Engineer: A lysine on a strand, beside a patch of leucines and isoleucines, marks the site on our target, large ribosomal subunit protein bL12 from Blochmanniella pennsylvanica.

The target is: MSLTKEQILDAISNMSVMDIVRLTSMMEEKFGVSTASLTTVEPDTSEAIVEEQTEFNVFLTAIGNNKIPVIKTVRSITGLGLKEAKELVESAPVILKESINKDDAETLKKTLETVGASVEIK

The starting antibody Fv is: VH: QVQLVQSGAEVKKPGASVKVSCKASGYFFGFLDINWVRQAPRQGLEWMGMIDPSRDTTRYAQKFKDRVTMTRDTSTSTVYMELSSLRSEDTAVYYCARRFGPTILPRVDYWGQGTLVTVSS VL: DIVMTQTPLSLSVTPGQPASISCRSSESLEDNDGRNLLYWYLHKPGQPPQLLIYLASRRFSGVPDRFSGSGSGTDFTLKISRVEAEDVGVYYCMQTRFFPYTFGGGTKVEIK

This is the structural model for those sequences.
Amino acid sequence: MSLTKEQILDAISNMSVMDIVRLTSMMEEKFGVSTASLTTVEPDTSEAIVEEQTEFNVFLTAIGNNKIPVIKTVRSITGLGLKEAKELVESAPVILKESINKDDAETLKKTLETVGASVEIK
Amino acid sequence: QVQLVQSGAEVKKPGASVKVSCKASGYFFGFLDINWVRQAPRQGLEWMGMIDPSRDTTRYAQKFKDRVTMTRDTSTSTVYMELSSLRSEDTAVYYCARRFGPTILPRVDYWGQGTLVTVSS
Amino acid sequence: DIVMTQTPLSLSVTPGQPASISCRSSESLEDNDGRNLLYWYLHKPGQPPQLLIYLASRRFSGVPDRFSGSGSGTDFTLKISRVEAEDVGVYYCMQTRFFPYTFGGGTKVEIK
Repeated sequence: MSLTKEQILDAISNMSVMDIVRLTSMMEEKFGVSTASLTTVEPDTSEAIVEEQTEFNVFLTAIGNNKIPVIKTVRSITGLGLKEAKELVESAPVILKESINKDDAETLKKTLETVGASVEIK
Repeated sequence: QVQLVQSGAEVKKPGASVKVSCKASGYFFGFLDINWVRQAPRQGLEWMGMIDPSRDTTRYAQKFKDRVTMTRDTSTSTVYMELSSLRSEDTAVYYCARRFGPTILPRVDYWGQGTLVTVSS
Repeated sequence: DIVMTQTPLSLSVTPGQPASISCRSSESLEDNDGRNLLYWYLHKPGQPPQLLIYLASRRFSGVPDRFSGSGSGTDFTLKISRVEAEDVGVYYCMQTRFFPYTFGGGTKVEIK
């Protein structure tokens, strides 16, 4: 029943502004009665087919004894301004990045641990 | 400090391909997605797709799905957008822009300078 | 695709006076965490788009206090409390809740 990602409407709606208004009205009338007749559903979404062994999450779990070096390092990693990086670091424990490859996750962990932060990769 | 530097302007004939580069600096390259957005003359902005440089995964707008390819080179911190089977309506300025993921500060914040691609016979 | 409708299409504003730009989306932009994935950009001639407001109401670094964003769900507003000469350009709203990401049609702001 996930009709919104059925590009049927995306392909149609992204082409013509004048036709978008008309199509929207038609969809509103048909929404409750018409469904896509797709019988076979593959195991839905990437979560079902990927065990996430190739994708990792990086958490900043603690900032350690001196937050200035950690803030500076987070600025270097993210390109954030000082205020935003400080806010992020002071929110620890916080997720820094979702769905990153193993080598990048390990690099981030080592970089932050070098300046005294505690980092977990899950 | 964050900087996205794009390749120079291109002139192409209909049916050709163009490959635009976007070199990122000032942050950890694999940390953030790179998006591609274009603007045709006297028109609005149009999102084309994005690439996650860490996982080398892409997501394309349906309109471009069959003609666009996005790749990356981690050794040079560069992403590429290639658009094939060019038409005159593909004449536009093409921008790369970086995006944070949805969890911490979801936004598209820094943009490259733009690359003019002109398609004319 | 999510349609983003901006009004007005253009504004001609006396320097020092306020301006208000509306953006309406065809679907709610509020995610499961209650955040509104709506953004405002200023596009000046010869420059790339510049982020002004993210998450509907948060001002990006370096953006003057005279810019403010508000709204939720499907209705959003960008306000400039006192328009200055450097504010001239085309303003765009953008959503990132649904793929493809989509922009409003733009609002041209001029000084008269």

Analyst: Structures and binding effects here are computed, not measured, and may be mistaken. Binder residues carry HC or LC for heavy or light chain, numbered sequentially along each; target residues, like that lysine, K97, carry no prefix.

Engineer: With the start as our reference, is HC I104W an improvement?

Analyst: No, it's predicted to be a large step backward. This CDR-H3 position still meets L88 and L96, but the binder shifts and loses contacts at T78, L80 and I95. Tryptophan is probably too bulky here.

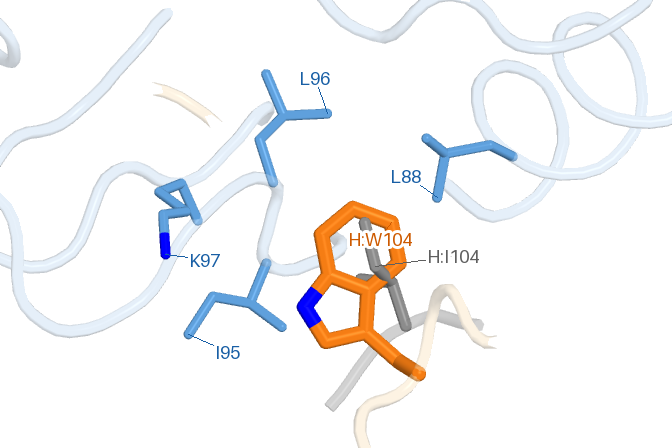
HC I104W near L88, I95, L96 and K97, with the old side chain gray, the new orange and target residues blue. Each close-up shows one of several predicted models, with close polar atoms joined by dashes; some don't hold up in repeat predictions, and the text doesn't count them.

Engineer: Is HC F31G + HC T103R favourable?

Analyst: No, strongly unfavourable in the prediction, with no reliable pose. HC F31 in CDR-H1 lies against I77, T78, L96, K97 and L108, while HC T103 hydrogen-bonds to E98. Removing the ring plausibly empties that patch, though neither mutation is isolated.

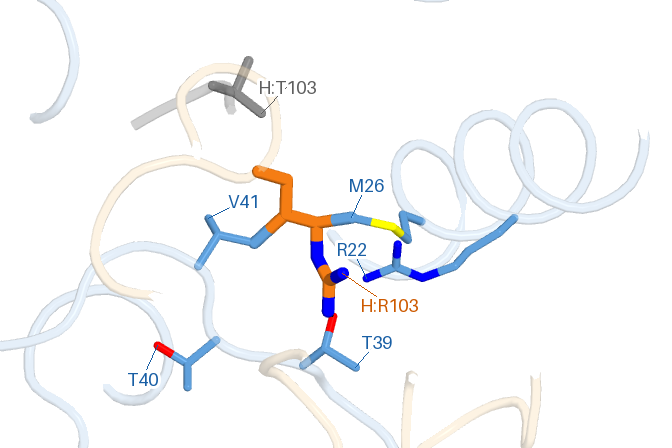
HC T103R near R22, M26 and T39, with the old binder laid onto the new pose.

Engineer: How does HC Y27S + HC R55N compare?

Analyst: It's predicted to bind far worse, and its placement is uncertain. It gives up a ring against T78 and a CDR-H2 salt bridge to E55, which neutral asparagine cannot form. Either loss could matter.

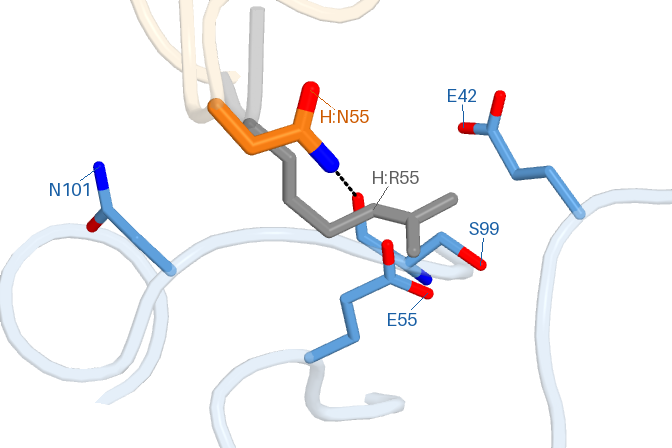
HC R55N with E42, E55, S99 and N101.

Engineer: Does HC S54I + HC R107I improve on the reference?

Analyst: No, it's a computed step backward. HC I54 still touches I100 but lacks serine's hydrogen bonds to N101 and D104, and HC I107 drops the salt bridge to E84. Both put hydrocarbon where the target offers polar partners.

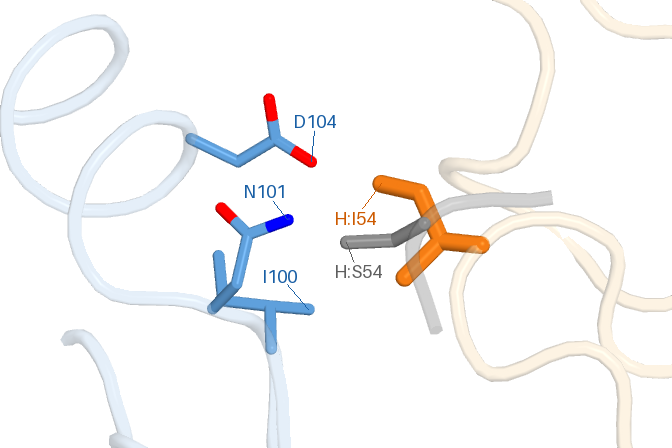
HC S54I beside I100, N101 and D104.

Engineer: Is HC Y27T + HC L105V a favourable change?

Analyst: No, predicted binding is far worse, and no dependable pose emerges. The original residues rest on T78 and L80 respectively. Shorter, beta-branched replacements may not reach them.

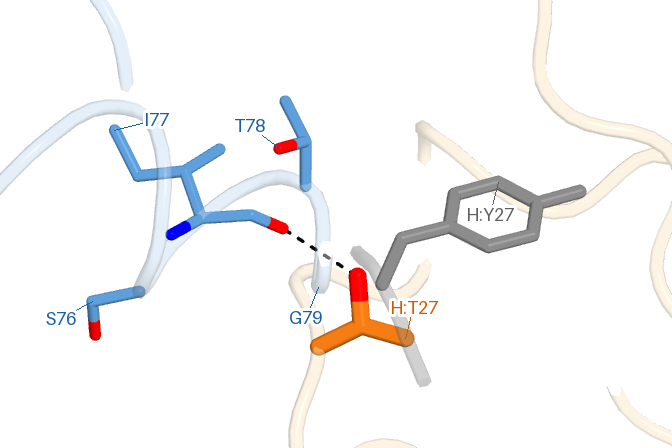
HC Y27T near S76, I77, T78 and G79.

Engineer: How does the binder fare after HC F31Y + LC S61R?

Analyst: It's expected to bind worse. Tyrosine keeps the ring's neighbours and hydrogen-bonds to the L96 backbone, and LC R61 reaches G81. But the K97 backbone bond goes, and the shifted pose separates HC Y27 from T78 and HC L105 from L80, perhaps outweighing the gains.

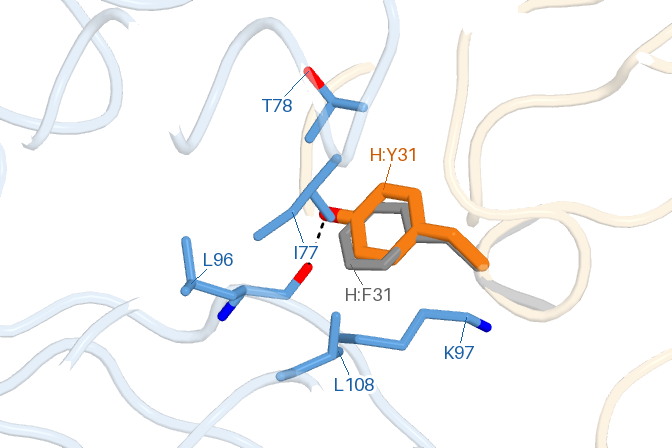
HC F31Y among I77, T78, L96, K97 and L108.

Engineer: Is HC F28V an improvement?

Analyst: No, it's predicted to be on par, so the reference stays. Valine loses D104, T107 and L108 but keeps its packing and backbone hydrogen bond with I77. A new salt bridge from HC D33 to K97 may compensate.

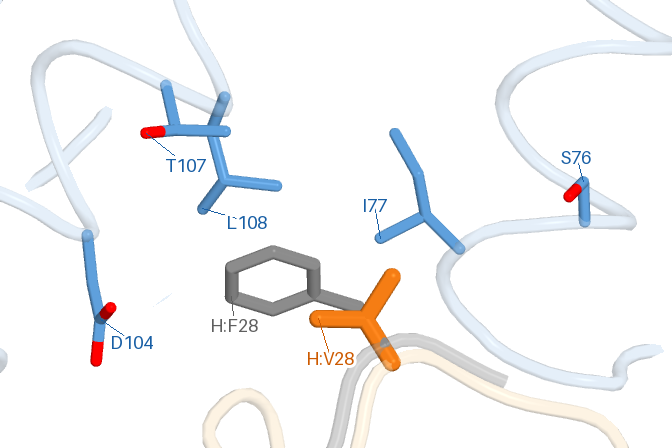
HC F28V with I77, D104, T107 and L108.

Engineer: Would you call HC P102T favourable?

Analyst: Yes, favourable as modelled, and it becomes the reference. Proline only grazes E98, whereas threonine settles against K97, although HC T103 loosens from I95 and E98. Releasing proline's backbone constraint may let CDR-H3 fit better.

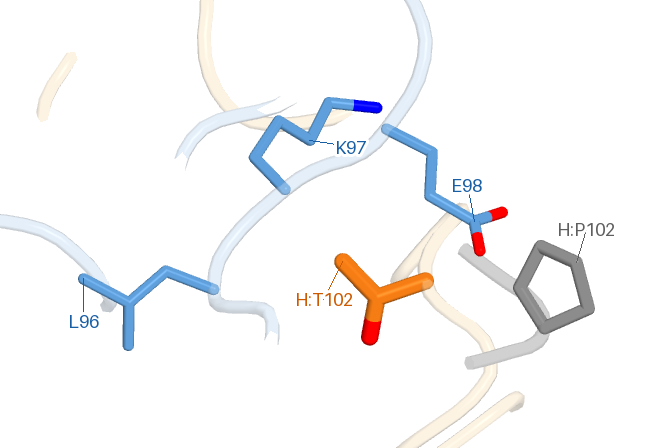
HC P102T beside L96, K97 and E98.

Engineer: How does HC F28M + HC F100Y compare with that reference?

Analyst: It's predicted to bind worse. Both residues keep their partners, including I77 for methionine and T78 and L80 for tyrosine, so local contacts don't explain it. Elsewhere, LC Y54 loses a hydrogen bond to E84.

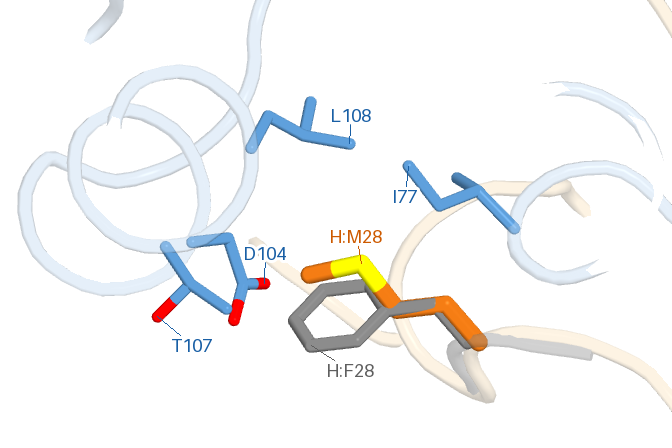
HC F28M near I77, D104, T107 and L108, with the old binder superposed.

Engineer: Is HC T102W an improvement?

Analyst: No, a predicted step backward. Tryptophan leaves K97 for S16 and M18, while hydrogen bonds from HC F31 to K97 and LC Y54 to E84 disappear. The large ring seems to fit poorly beside the strand.

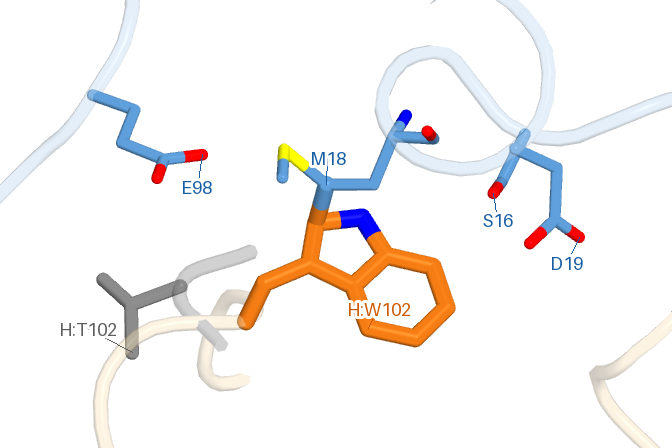
HC T102W near S16, M18, D19 and E98, with the old binder superposed.

Engineer: Is HC F100L favourable?

Analyst: Neutral in the prediction, and it isn't carried forward. Leucine lets go of T78 but holds L80, suggesting that an aliphatic side chain suffices at this CDR-H3 position.

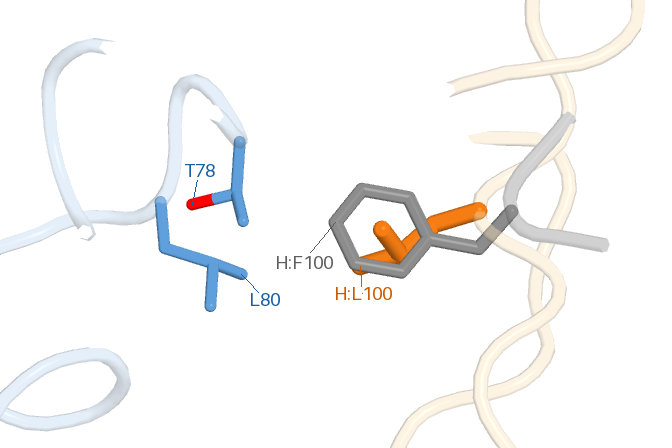
HC F100L with T78 and L80.

Engineer: Where does HC T102P + HC R107L leave the binder?

Analyst: With worse predicted binding. Restoring proline removes threonine's K97 contact, and leucine cannot pair with the charge of E84. The reversal undoes an earlier gain, so the arginine's share is unclear.

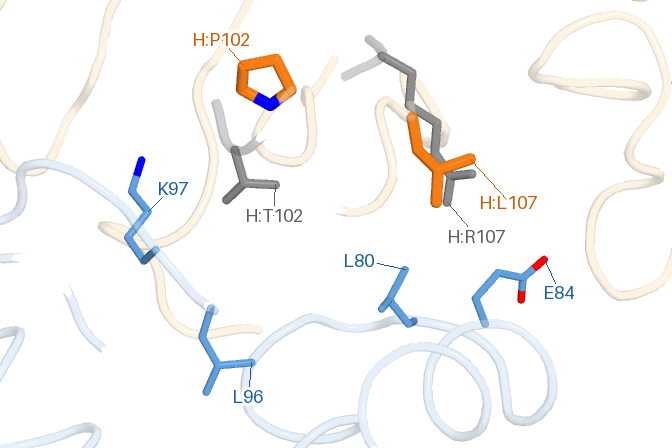
HC T102P + HC R107L with L80, E84, L96 and K97.

Engineer: Does HC R55K + HC R107V improve matters?

Analyst: No, it's a large computed step backward. Lysine preserves the E55 salt bridge but loses I100. Valine makes no lasting contact, and E84 loses both the arginine and LC Y54. Leaving that acid without these partners may be the larger cost.

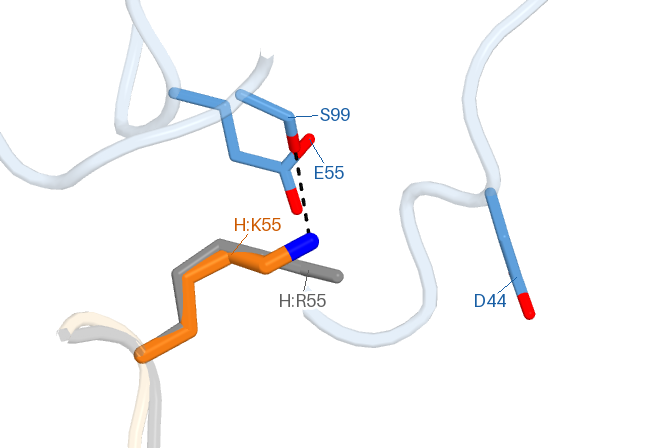
HC R55K near D44, E55 and S99, with the old binder superposed.

Engineer: Is HC T103R + LC F98H favourable?

Analyst: Yes, slightly, by prediction, and both enter the reference. Arginine lies against E98, which threonine only brushed, and its charge suits that acid. LC position 98 has no persistent contact either way, so arginine is the likelier contributor, though it isn't isolated.

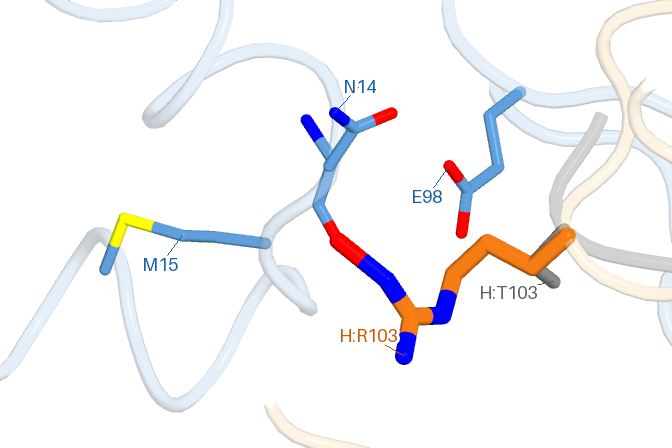
HC T103R near N14, M15 and E98, with the old binder superposed.

Engineer: How does HC R59Y compare?

Analyst: It's expected to bind worse than the reference. Neither side chain at this CDR-H2 position steadily touches the target, and the contacts don't explain the decline.

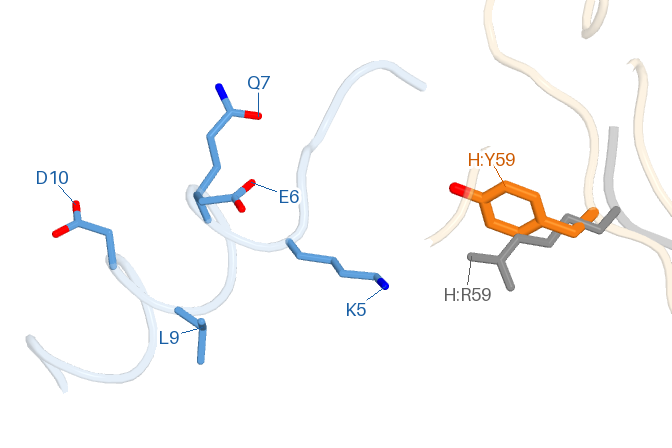
HC R59Y with K5, E6, Q7, L9 and D10.

Engineer: Is HC F100L + LC D31A an improvement?

Analyst: No, it's modelled as on par, and the reference stands. Leucine again holds only L80, and alanine skims E42. The pose moves, trading contacts at I100 and E98 for others at L38, D44 and S46, apparently evenly.

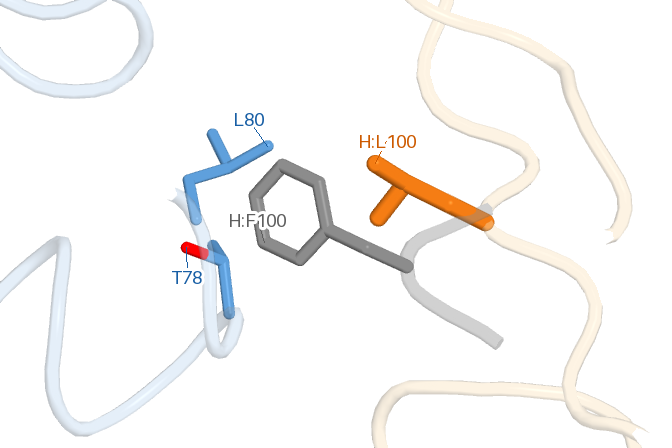
HC F100L beside T78 and L80.

Engineer: Is HC R98D a favourable change?

Analyst: No, it's predicted to be strongly unfavourable. Arginine at the base of CDR-H3 hydrogen-bonds to the T78 backbone, a role that short, negative aspartate cannot fill. HC V2 also leaves G79, and HC F100 leaves T78 and L80, so the arginine may position its neighbours.

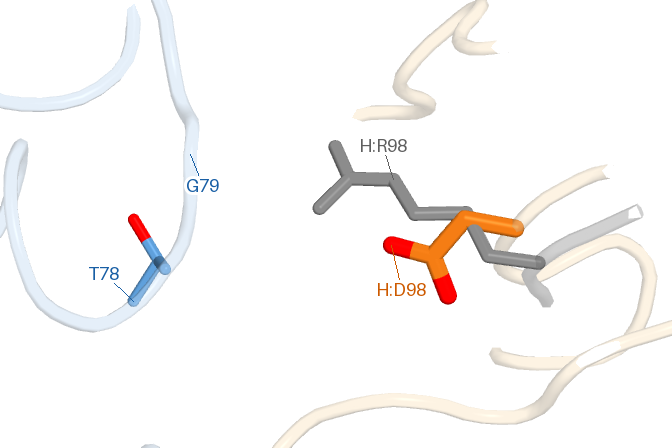
HC R98D near T78 and G79.

Engineer: How does the binder compare after HC L32S + HC F100L?

Analyst: It's predicted to bind far better, and both mutations stay. HC L100 holds L80, while HC position 32 goes from grazing T78 to grazing K97. Since HC F100L alone was neutral earlier, the serine probably matters, by itself or with the leucine. These faint contacts don't explain so large a gain.

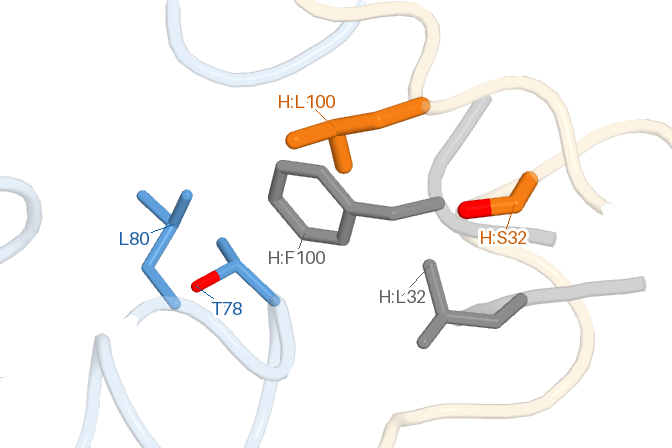
HC L32S + HC F100L with T78 and L80.

Engineer: Which design is best overall?

Analyst: That variant, with predicted binding far better than the start and a confidently modelled interface. It carries HC L32S + HC F100L + HC P102T + HC T103R + LC F98H.

Its sequence is: VH: QVQLVQSGAEVKKPGASVKVSCKASGYFFGFSDINWVRQAPRQGLEWMGMIDPSRDTTRYAQKFKDRVTMTRDTSTSTVYMELSSLRSEDTAVYYCARRLGTRILPRVDYWGQGTLVTVSS VL: DIVMTQTPLSLSVTPGQPASISCRSSESLEDNDGRNLLYWYLHKPGQPPQLLIYLASRRFSGVPDRFSGSGSGTDFTLKISRVEAEDVGVYYCMQTRHFPYTFGGGTKVEIK

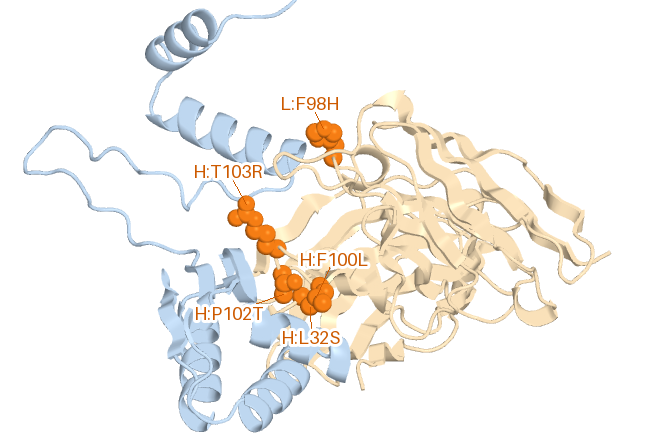
The final complex, target pale blue and binder pale orange, with side chains that differ from the start as orange spheres.

Engineer: What does this target want from a binder?

Analyst: The predictions favour a hydrophobic centre of well-sized side chains: HC F31 over I77, L96 and L108, HC Y27 on T78, HC I104 on L88, and leucines at HC 100 and 105 on L80. HC F28 bonds to I77 through its backbone and tolerates valine.

Around that centre they favour polar partners: HC S54 for N101 and D104, HC R98 for the T78 backbone, and HC R55, HC R103 and HC R107 facing E55, E98 and E84 respectively, with LC Y54 also bonding to E84. Near K97 they prefer small polar residues, HC T102 and, alongside HC L100, HC S32.

They disfavour tryptophan at HC 102 or 104, aspartate at HC 98 and tyrosine at HC 59. Judging only from paired mutations, they also argue against removing the rings at HC 27 and 31 or the charges facing E55 and E84.